A binder for this site has to solve a mixed chemical problem: the surface sets exposed aromatic and aliphatic side chains among charged and polar ones, so covering an oily patch risks burying a group that prefers water. The target is the Novel STAND NTPase 3 domain-containing protein from Infirmifilum uzonense, possibly a single domain of it.

Target sequence: MAVKLIEQLLAPPQKLLFREDKLRETLELLRGGESLVIRGPVGVGKTTLALMAAKGFKQTYINCFQCRTYDCIRRRIAPGLIILDDYTLAKRTAQLVRLVKELPWKLVVIHPQLQAEELKDLPIVELKPYTLQELEEILRERVIRLNLPLSDYDIRLAAEEGVRRGGNARIALLKLAELAGLTASWQA

The starting design is a three-helix minibinder of 87 residues: MLEELEELIEEMKELYKKGKLSKEAIKIFKQIMDIKDEINEEIDEYYENNDDEDEEFEEYAEVFSKLNIEAYFIFSAFQDEIIEALK

Folding the sequences together gives this model.
Amino acid sequence: MAVKLIEQLLAPPQKLLFREDKLRETLELLRGGESLVIRGPVGVGKTTLALMAAKGFKQTYINCFQCRTYDCIRRRIAPGLIILDDYTLAKRTAQLVRLVKELPWKLVVIHPQLQAEELKDLPIVELKPYTLQELEEILRERVIRLNLPLSDYDIRLAAEEGVRRGGNARIALLKLAELAGLTASWQA
Amino acid sequence: MLEELEELIEEMKELYKKGKLSKEAIKIFKQIMDIKDEINEEIDEYYENNDDEDEEFEEYAEVFSKLNIEAYFIFSAFQDEIIEALK
Repeated sequence: MAVKLIEQLLAPPQKLLFREDKLRETLELLRGGESLVIRGPVGVGKTTLALMAAKGFKQTYINCFQCRTYDCIRRRIAPGLIILDDYTLAKRTAQLVRLVKELPWKLVVIHPQLQAEELKDLPIVELKPYTLQELEEILRERVIRLNLPLSDYDIRLAAEEGVRRGGNARIALLKLAELAGLTASWQA
Repeated sequence: MLEELEELIEEMKELYKKGKLSKEAIKIFKQIMDIKDEINEEIDEYYENNDDEDEEFEEYAEVFSKLNIEAYFIFSAFQDEIIEALK
């Protein structure tokens, strides 16, 4: 079924391409017991970086796309590192802001447009948009791994769409899925 | 509840085909997120109160998970516009 293949296409890779220095920087901060922010636009590998860096630590992963409210997040708090992914989407009530500010060890993933007092003074690991060449390699990895019936031209076309959208690997992958016949066109 | 979520996702997909400048799309996305919050609470309460696997409830949660993936695609496609609208 096409839904299962789409899930595999968009799943975080086992290896985070083009982010090795950022992974090392993040790991050094976590090994030092520091809280930090991973910041960048959509589709630049923030979630994968957070998960890979935190893998060796006692940690709780909270996706604020799914678990947005104070009540939902509070229910899941546990000892160790708290990862707040897509925190920009959280319902930042006074209660949630206070909870997050008081967390002793946290890794918070945000979009650059978010201004959040509770994250003031934390170290920031910044991710920049992918280049066209980087997107092509990311897409090629998927085509090969999933044995998709797509040419190098199709890969370039999808990567160009991602570049047009700010170096966004999610958009590039969505276009790749469309070209592979796995989804209906979301574009006119 | 899942039916309403599915309907809003389909409406959002149609609005996405029309382009980036859609105040209506942002409004529908907010509705999608509110319904997801309610379903998440329902699921959390079920697992807090039940140790047993229930095939019907597991199917309900699976359908919700698939719709969540579609909502994530919508967010990814509109994120800059959504983030700006939420400021």

Every structure and binding effect here comes from computation, not measurement. Each trial makes three substitutions in the incumbent, the best design so far, so individual contributions can only be inferred. Substitutions are always in the binder, and target residues are marked as such.

## Trial 1

What follows from Y to F at position 16, K to M at position 17 and L to I at position 86? Y16 and K17 rest against target W186, Y16 also hydrogen-bonds to target Q187, and L86 grazes target L89.

Result: Predicted affinity is essentially unchanged, and the incumbent stays. M17 still meets target W186, while F16 and I86 make no lasting contact, suggesting that Y16's hydrogen bond is dispensable.

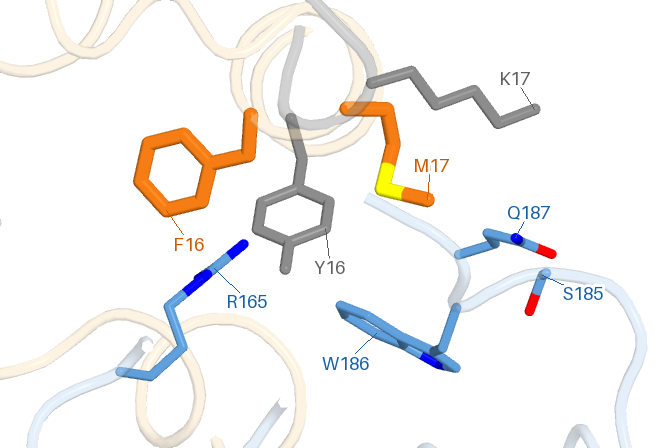
Y16F and K17M near target W186 and Q187, with old side chains gray, new ones orange and target residues blue. These views use one predicted model apiece and draw its polar contacts as dashes; the text counts only contacts that most of the models share.

## Trial 2

How does the design take M to E at position 33, N to E at position 40 and F to Y at position 75? M33 lies against target F65 and R68, N40 hydrogen-bonds to target Q66's backbone, and F75 contacts target F65 and L89.

Result: Computed binding goes down sharply, and no reliable complex emerges. Placing a charge against target F65's nonpolar ring may be costly.

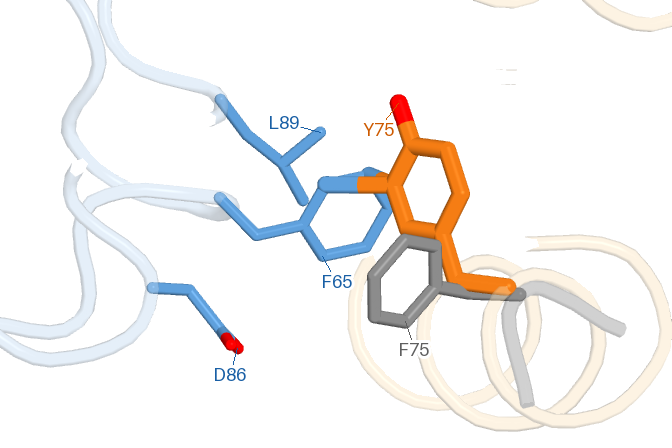
F75Y beside target F65, D86 and L89.

## Trial 3

What about K to R at position 36, E to P at position 41 and Y to R at position 72? K36 and Y72 touch target F65, hydrogen-bonding to its backbone and to target R170 respectively. E41 pairs with target R75.

Result: The predicted effect is negative. R36 keeps the lysine's contacts, and R72 trades target R170 for N63 and D86. P41 loses the salt bridge and probably strains helix 2, since proline lacks a backbone NH.

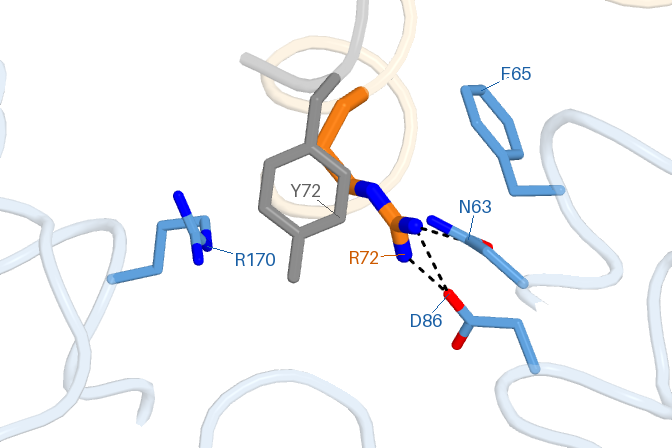
Y72R among target N63, F65, D86 and R170.

## Trial 4

What comes of K to N at position 13, M to K at position 33 and N to T at position 68? K13 touches target W186, M33 meets target F65 and R68, and N68 brushes target F65 and Q66.

Result: Predicted affinity falls steeply, with no trustworthy binding mode. K33 would put a positive charge near target R68, and both charges tried here may suit target F65 poorly.

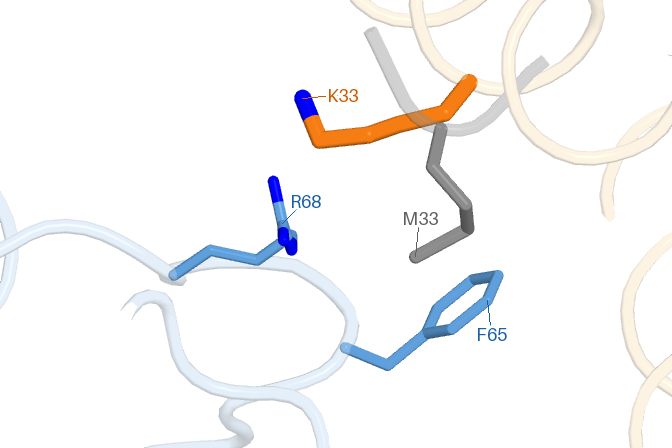
M33K beside target F65 and R68.

## Trial 5

How do K to E at position 36, E to W at position 41 and I to L at position 74 fare? K36 holds target F65's ring and backbone, E41 pairs with target R75, and I74 touches target W186.

Result: The set is predicted to destabilize the complex greatly, leaving its arrangement uncertain. Glutamate cannot replace lysine as a hydrogen-bond donor, which may contribute.

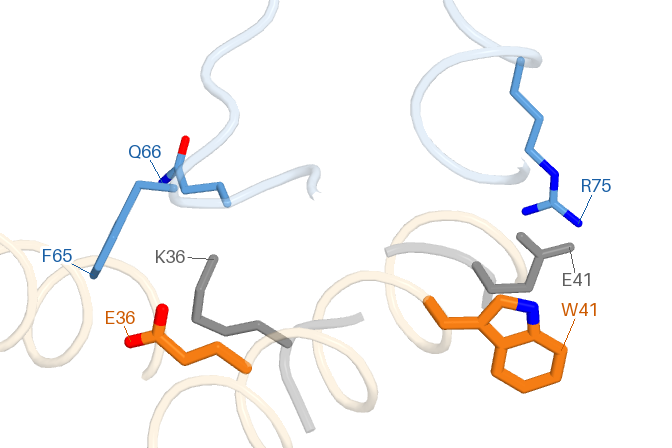
K36E and E41W near target F65, Q66 and R75.

## Trial 6

What happens with K to E at position 13, F to I at position 29 and D to W at position 34? K13 leans on target W186, F29 skims target F65, and D34 forms salt bridges with target R68 and K91.

Result: Computed binding goes down. I29 and W34 make no lasting contact, E13 only grazes target W186 and Q187, and binder Y16 loses both. Lysine's long, positive side chain probably suits the tryptophan ring better.

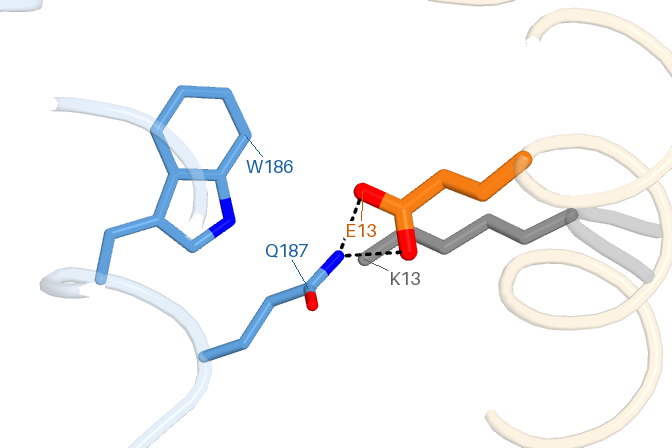
K13E beside target W186 and Q187.

## Trial 7

What is the effect of E to K at position 62, F to Y at position 75 and A to V at position 77? E62 has no regular partner, F75 contacts target F65 and L89, and A77 lightly touches target R165 and I171.

Result: Predicted affinity rises, and this design becomes the incumbent. Y75 retains its contacts, V77's backbone hydrogen-bonds to target R165, and K62 stays unengaged. Valine may seat helix 3 more snugly. Y75 alone is unlikely to explain trial 2.

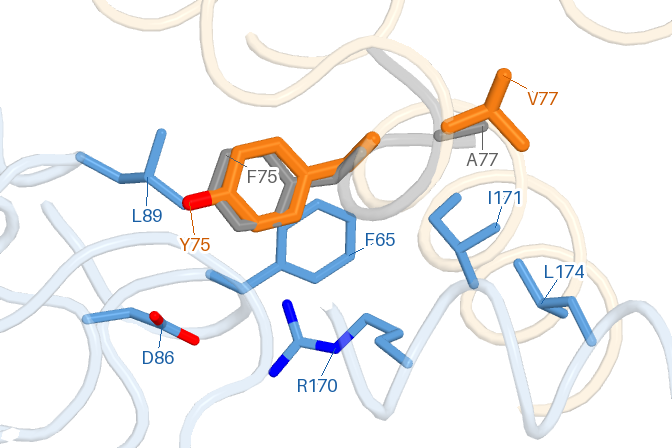
F75Y and A77V near target F65, L89, I171 and L174.

## Trial 8

Where do Y to K at position 72, S to T at position 76 and V to F at position 77 lead? Y72 touches target F65 and hydrogen-bonds to target R170, which S76 also contacts. V77's backbone bonds to target R165.

Result: The predicted effect is neutral, so the incumbent remains. K72 keeps only target F65, T76 adds target I171, and F77 trades the backbone bond for contact with target W186 and Q187. Gains and losses may cancel.

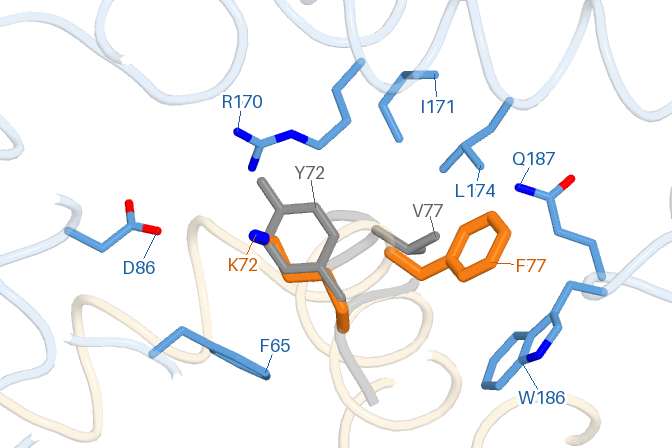
V77F and Y72K near target F65, R170, W186 and Q187.

## Trial 9

What do D to G at position 37, F to L at position 73 and E to I at position 84 do? D37 pairs with target R68 and K91, F73 nestles among target I6, L10, L174, T183 and W186, and E84 hydrogen-bonds to target Q113.

Result: Computed binding goes far down, and the binder cannot be placed reliably. G37 removes a counter-charge and may loosen helix 2, though the other substitutions could share the cost.

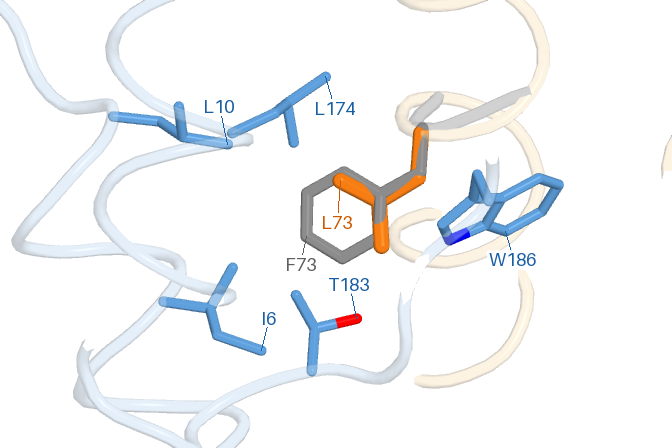
F73L among target I6, L10, L174, T183 and W186.

## Trial 10

How does the complex respond to F to I at position 73, V to F at position 77 and Q to A at position 79? F73 occupies the nonpolar patch around target L174 and W186, V77's backbone bonds to target R165, and Q79 touches target V42.

Result: The substitutions are predicted to stabilize the complex and are carried forward. I73 keeps target W186, A79 keeps target V42, and F77 reaches target L174 while retaining the backbone bond. A smaller residue at 73 may make room for the ring one turn away.

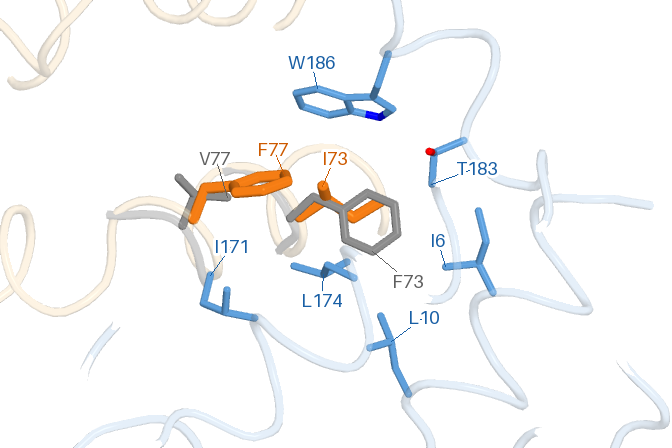
F73I and V77F near target L174 and W186.

## Trial 11

What follows from K to G at position 36, F to H at position 64 and Y to L at position 75? K36 grips target F65's ring and backbone, F64 has no regular target partner, and Y75 contacts target F65 and L89.

Result: The predicted effect is strongly negative. L75 keeps both partners and H64 gains none, while G36 loses its hold. Less coverage of target F65 and a more flexible helix are plausible causes.

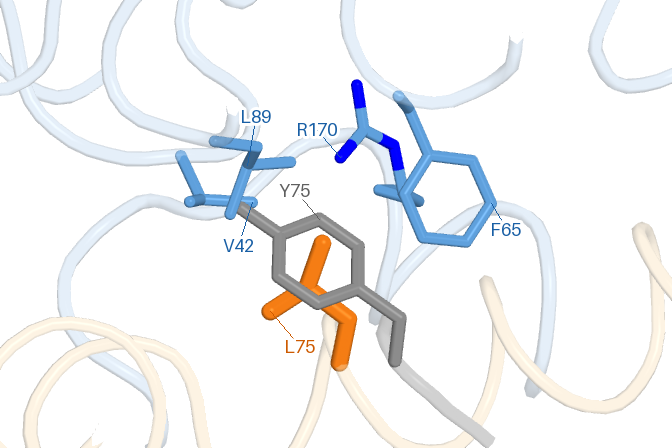
Y75L beside target F65 and L89.

## Trial 12

What about M to F at position 33, N to A at position 68 and Y to Q at position 72? M33 meets target F65 and R68, N68 brushes target F65 and Q66, and Y72 contacts target F65 and R170.

Result: Computed binding goes up, giving a new incumbent. F33 keeps both partners, A68's backbone hydrogen-bonds to target Q66, and Q72 bonds to target N63 and Q66 while touching target F65. This closer polar fit may outweigh the salt bridges lost from binder D34 and D37.

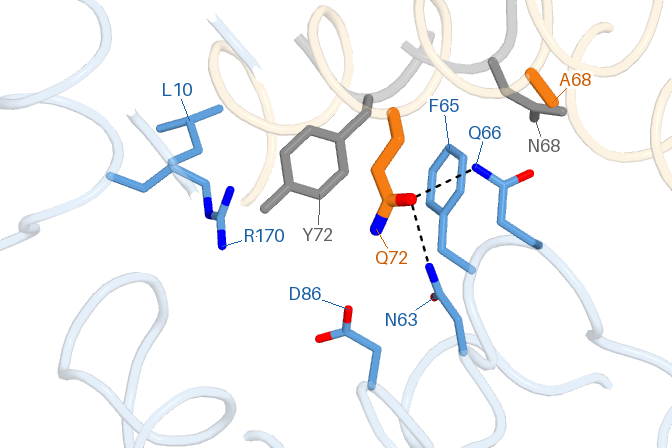
Y72Q and N68A near target N63, F65 and Q66.

## Trial 13

What happens with Q to Y at position 72, Y to F at position 75 and F to A at position 77? Q72 bonds to target N63 and Q66, Y75 meets target F65 and L89, and F77 covers target L174 and W186.

Result: Predicted affinity falls. F75 keeps its partners, but Y72 exchanges glutamine's hydrogen bonds for one to target R170, and A77 retains only the backbone bond to target R165. Both the polar network and the nonpolar coverage probably matter.

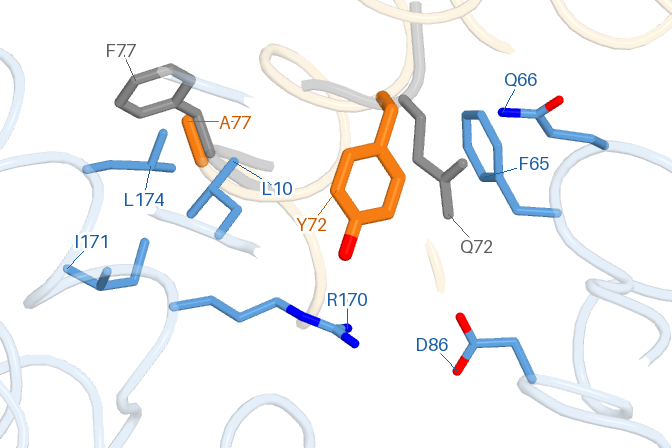
Q72Y and F77A near target F65, Q66, R170 and L174.

## Trial 14

How do E to D at position 48, I to F at position 69 and S to T at position 76 fare? E48 pairs with target R75, I69 touches target E7, and S76 touches target R170.

Result: Computed binding holds level, and the incumbent stays. D48 keeps the salt bridge, F69 adds target V3, and T76 adds target I171 and L174. The extra contacts bring no evident gain.

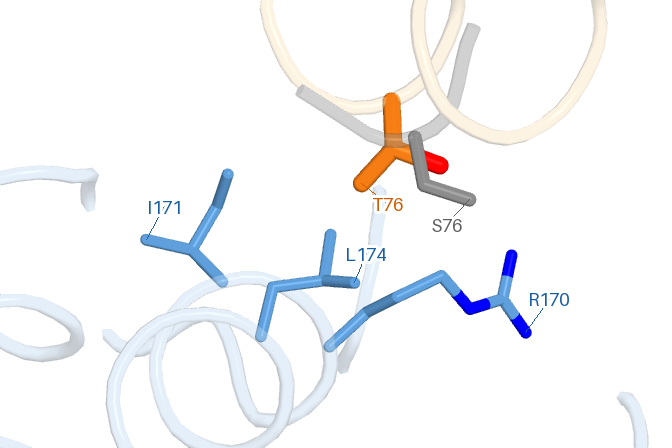
S76T beside target R170, I171 and L174.

## Trial 15

What comes of F to R at position 33, E to N at position 84 and L to Y at position 86? F33 lies against target F65 and R68, E84 grazes target Q113, and L86 skims target T88 and L89.

Result: The combination is predicted to destabilize the complex. N84 hydrogen-bonds to target Q113 and Y86 finds no partner. R33 leaves target F65 and crowds the like-charged target R68, consistent with a preference for a nonpolar residue here.

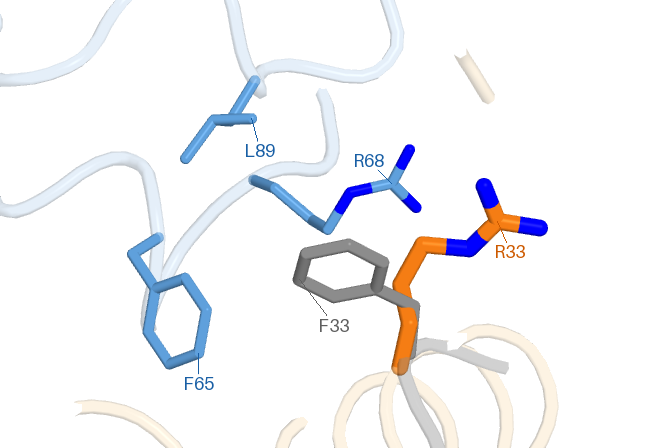
F33R near target F65, R68 and L89.

## Trial 16

What is the effect of E to W at position 45, Q to N at position 72 and A to M at position 79? E45 brushes target R75, Q72 bonds to target N63 and Q66, and A79 touches target V42.

Result: Predicted affinity falls sharply. W45 makes no lasting contact, and N72, one carbon shorter, loses both hydrogen bonds. M79 additionally reaches target R170 and I171 and may wedge the surfaces apart, as binder A68 and A71 also lose contacts.

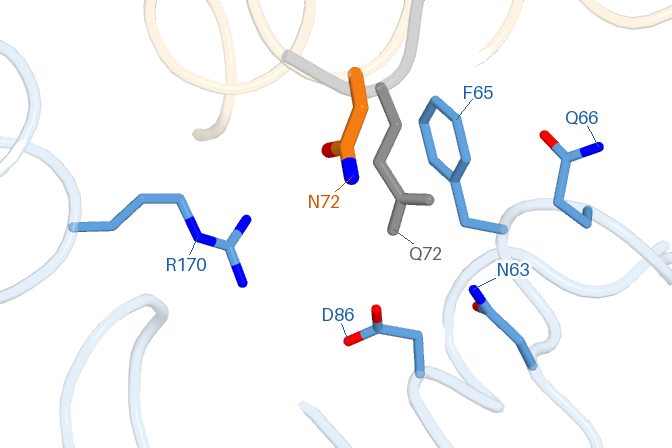
Q72N among target N63, F65 and Q66.

## Trial 17

Where do E to Y at position 41, A to H at position 71 and I to F at position 73 lead? E41 pairs with target R75 but sits near the like-charged target D71, A71 touches target F65, and I73 meets target I6 and W186.

Result: The predicted effect is negligible, so the incumbent stands. Y41 rests on target D71, H71 keeps target F65, and F73 contacts target R170, L174 and W186. Binder E45 takes up a salt bridge to target R75, perhaps compensating for E41. A ring at 73 appears tolerable even beside F77.

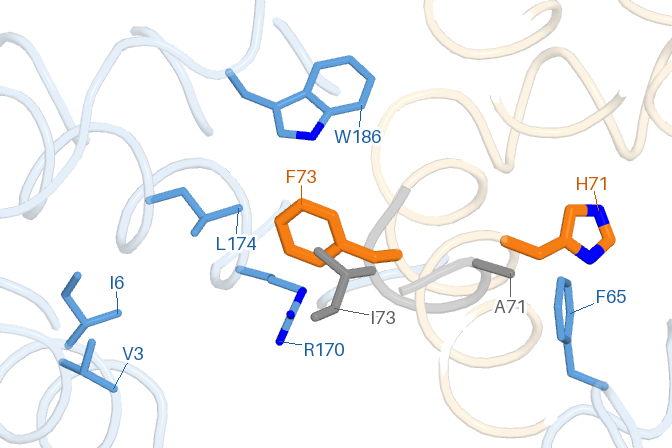
I73F and A71H near target F65, R170, L174 and W186.

## What the target wants

The best design comes from trial 12 and includes the gains of trials 7 and 10. Its predicted affinity is far above the start's, and its interface is modelled with confidence.

Final sequence: MLEELEELIEEMKELYKKGKLSKEAIKIFKQIFDIKDEINEEIDEYYENNDDEDEEFEEYAKVFSKLAIEAQIIYSFFADEIIEALK

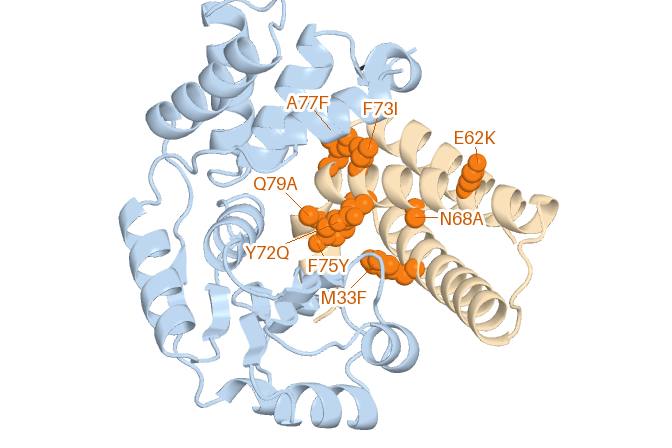
The whole final complex, with the target pale blue, the binder pale orange and side chains that differ from the start as orange spheres.

The predictions favor surrounding target F65 with a nonpolar residue at binder position 33, lysine at 36 and an aromatic ring at 75. Beside it, Q72 and the backbone of A68 supply hydrogen bonds to the target's polar rim at N63 and Q66.

Around target L174 and W186, they favor F77 with isoleucine or phenylalanine at 73, supported by I74 and K13. Alanine suits position 79, against target V42. Acidic residues at 37, 44 and 48 complement target R68, R75 and R76.

The predictions argue against charge at 33, glycine or proline in helix 2, an acid at 36, a shorter amide at 72 and methionine at 79, although each was tried only alongside other substitutions.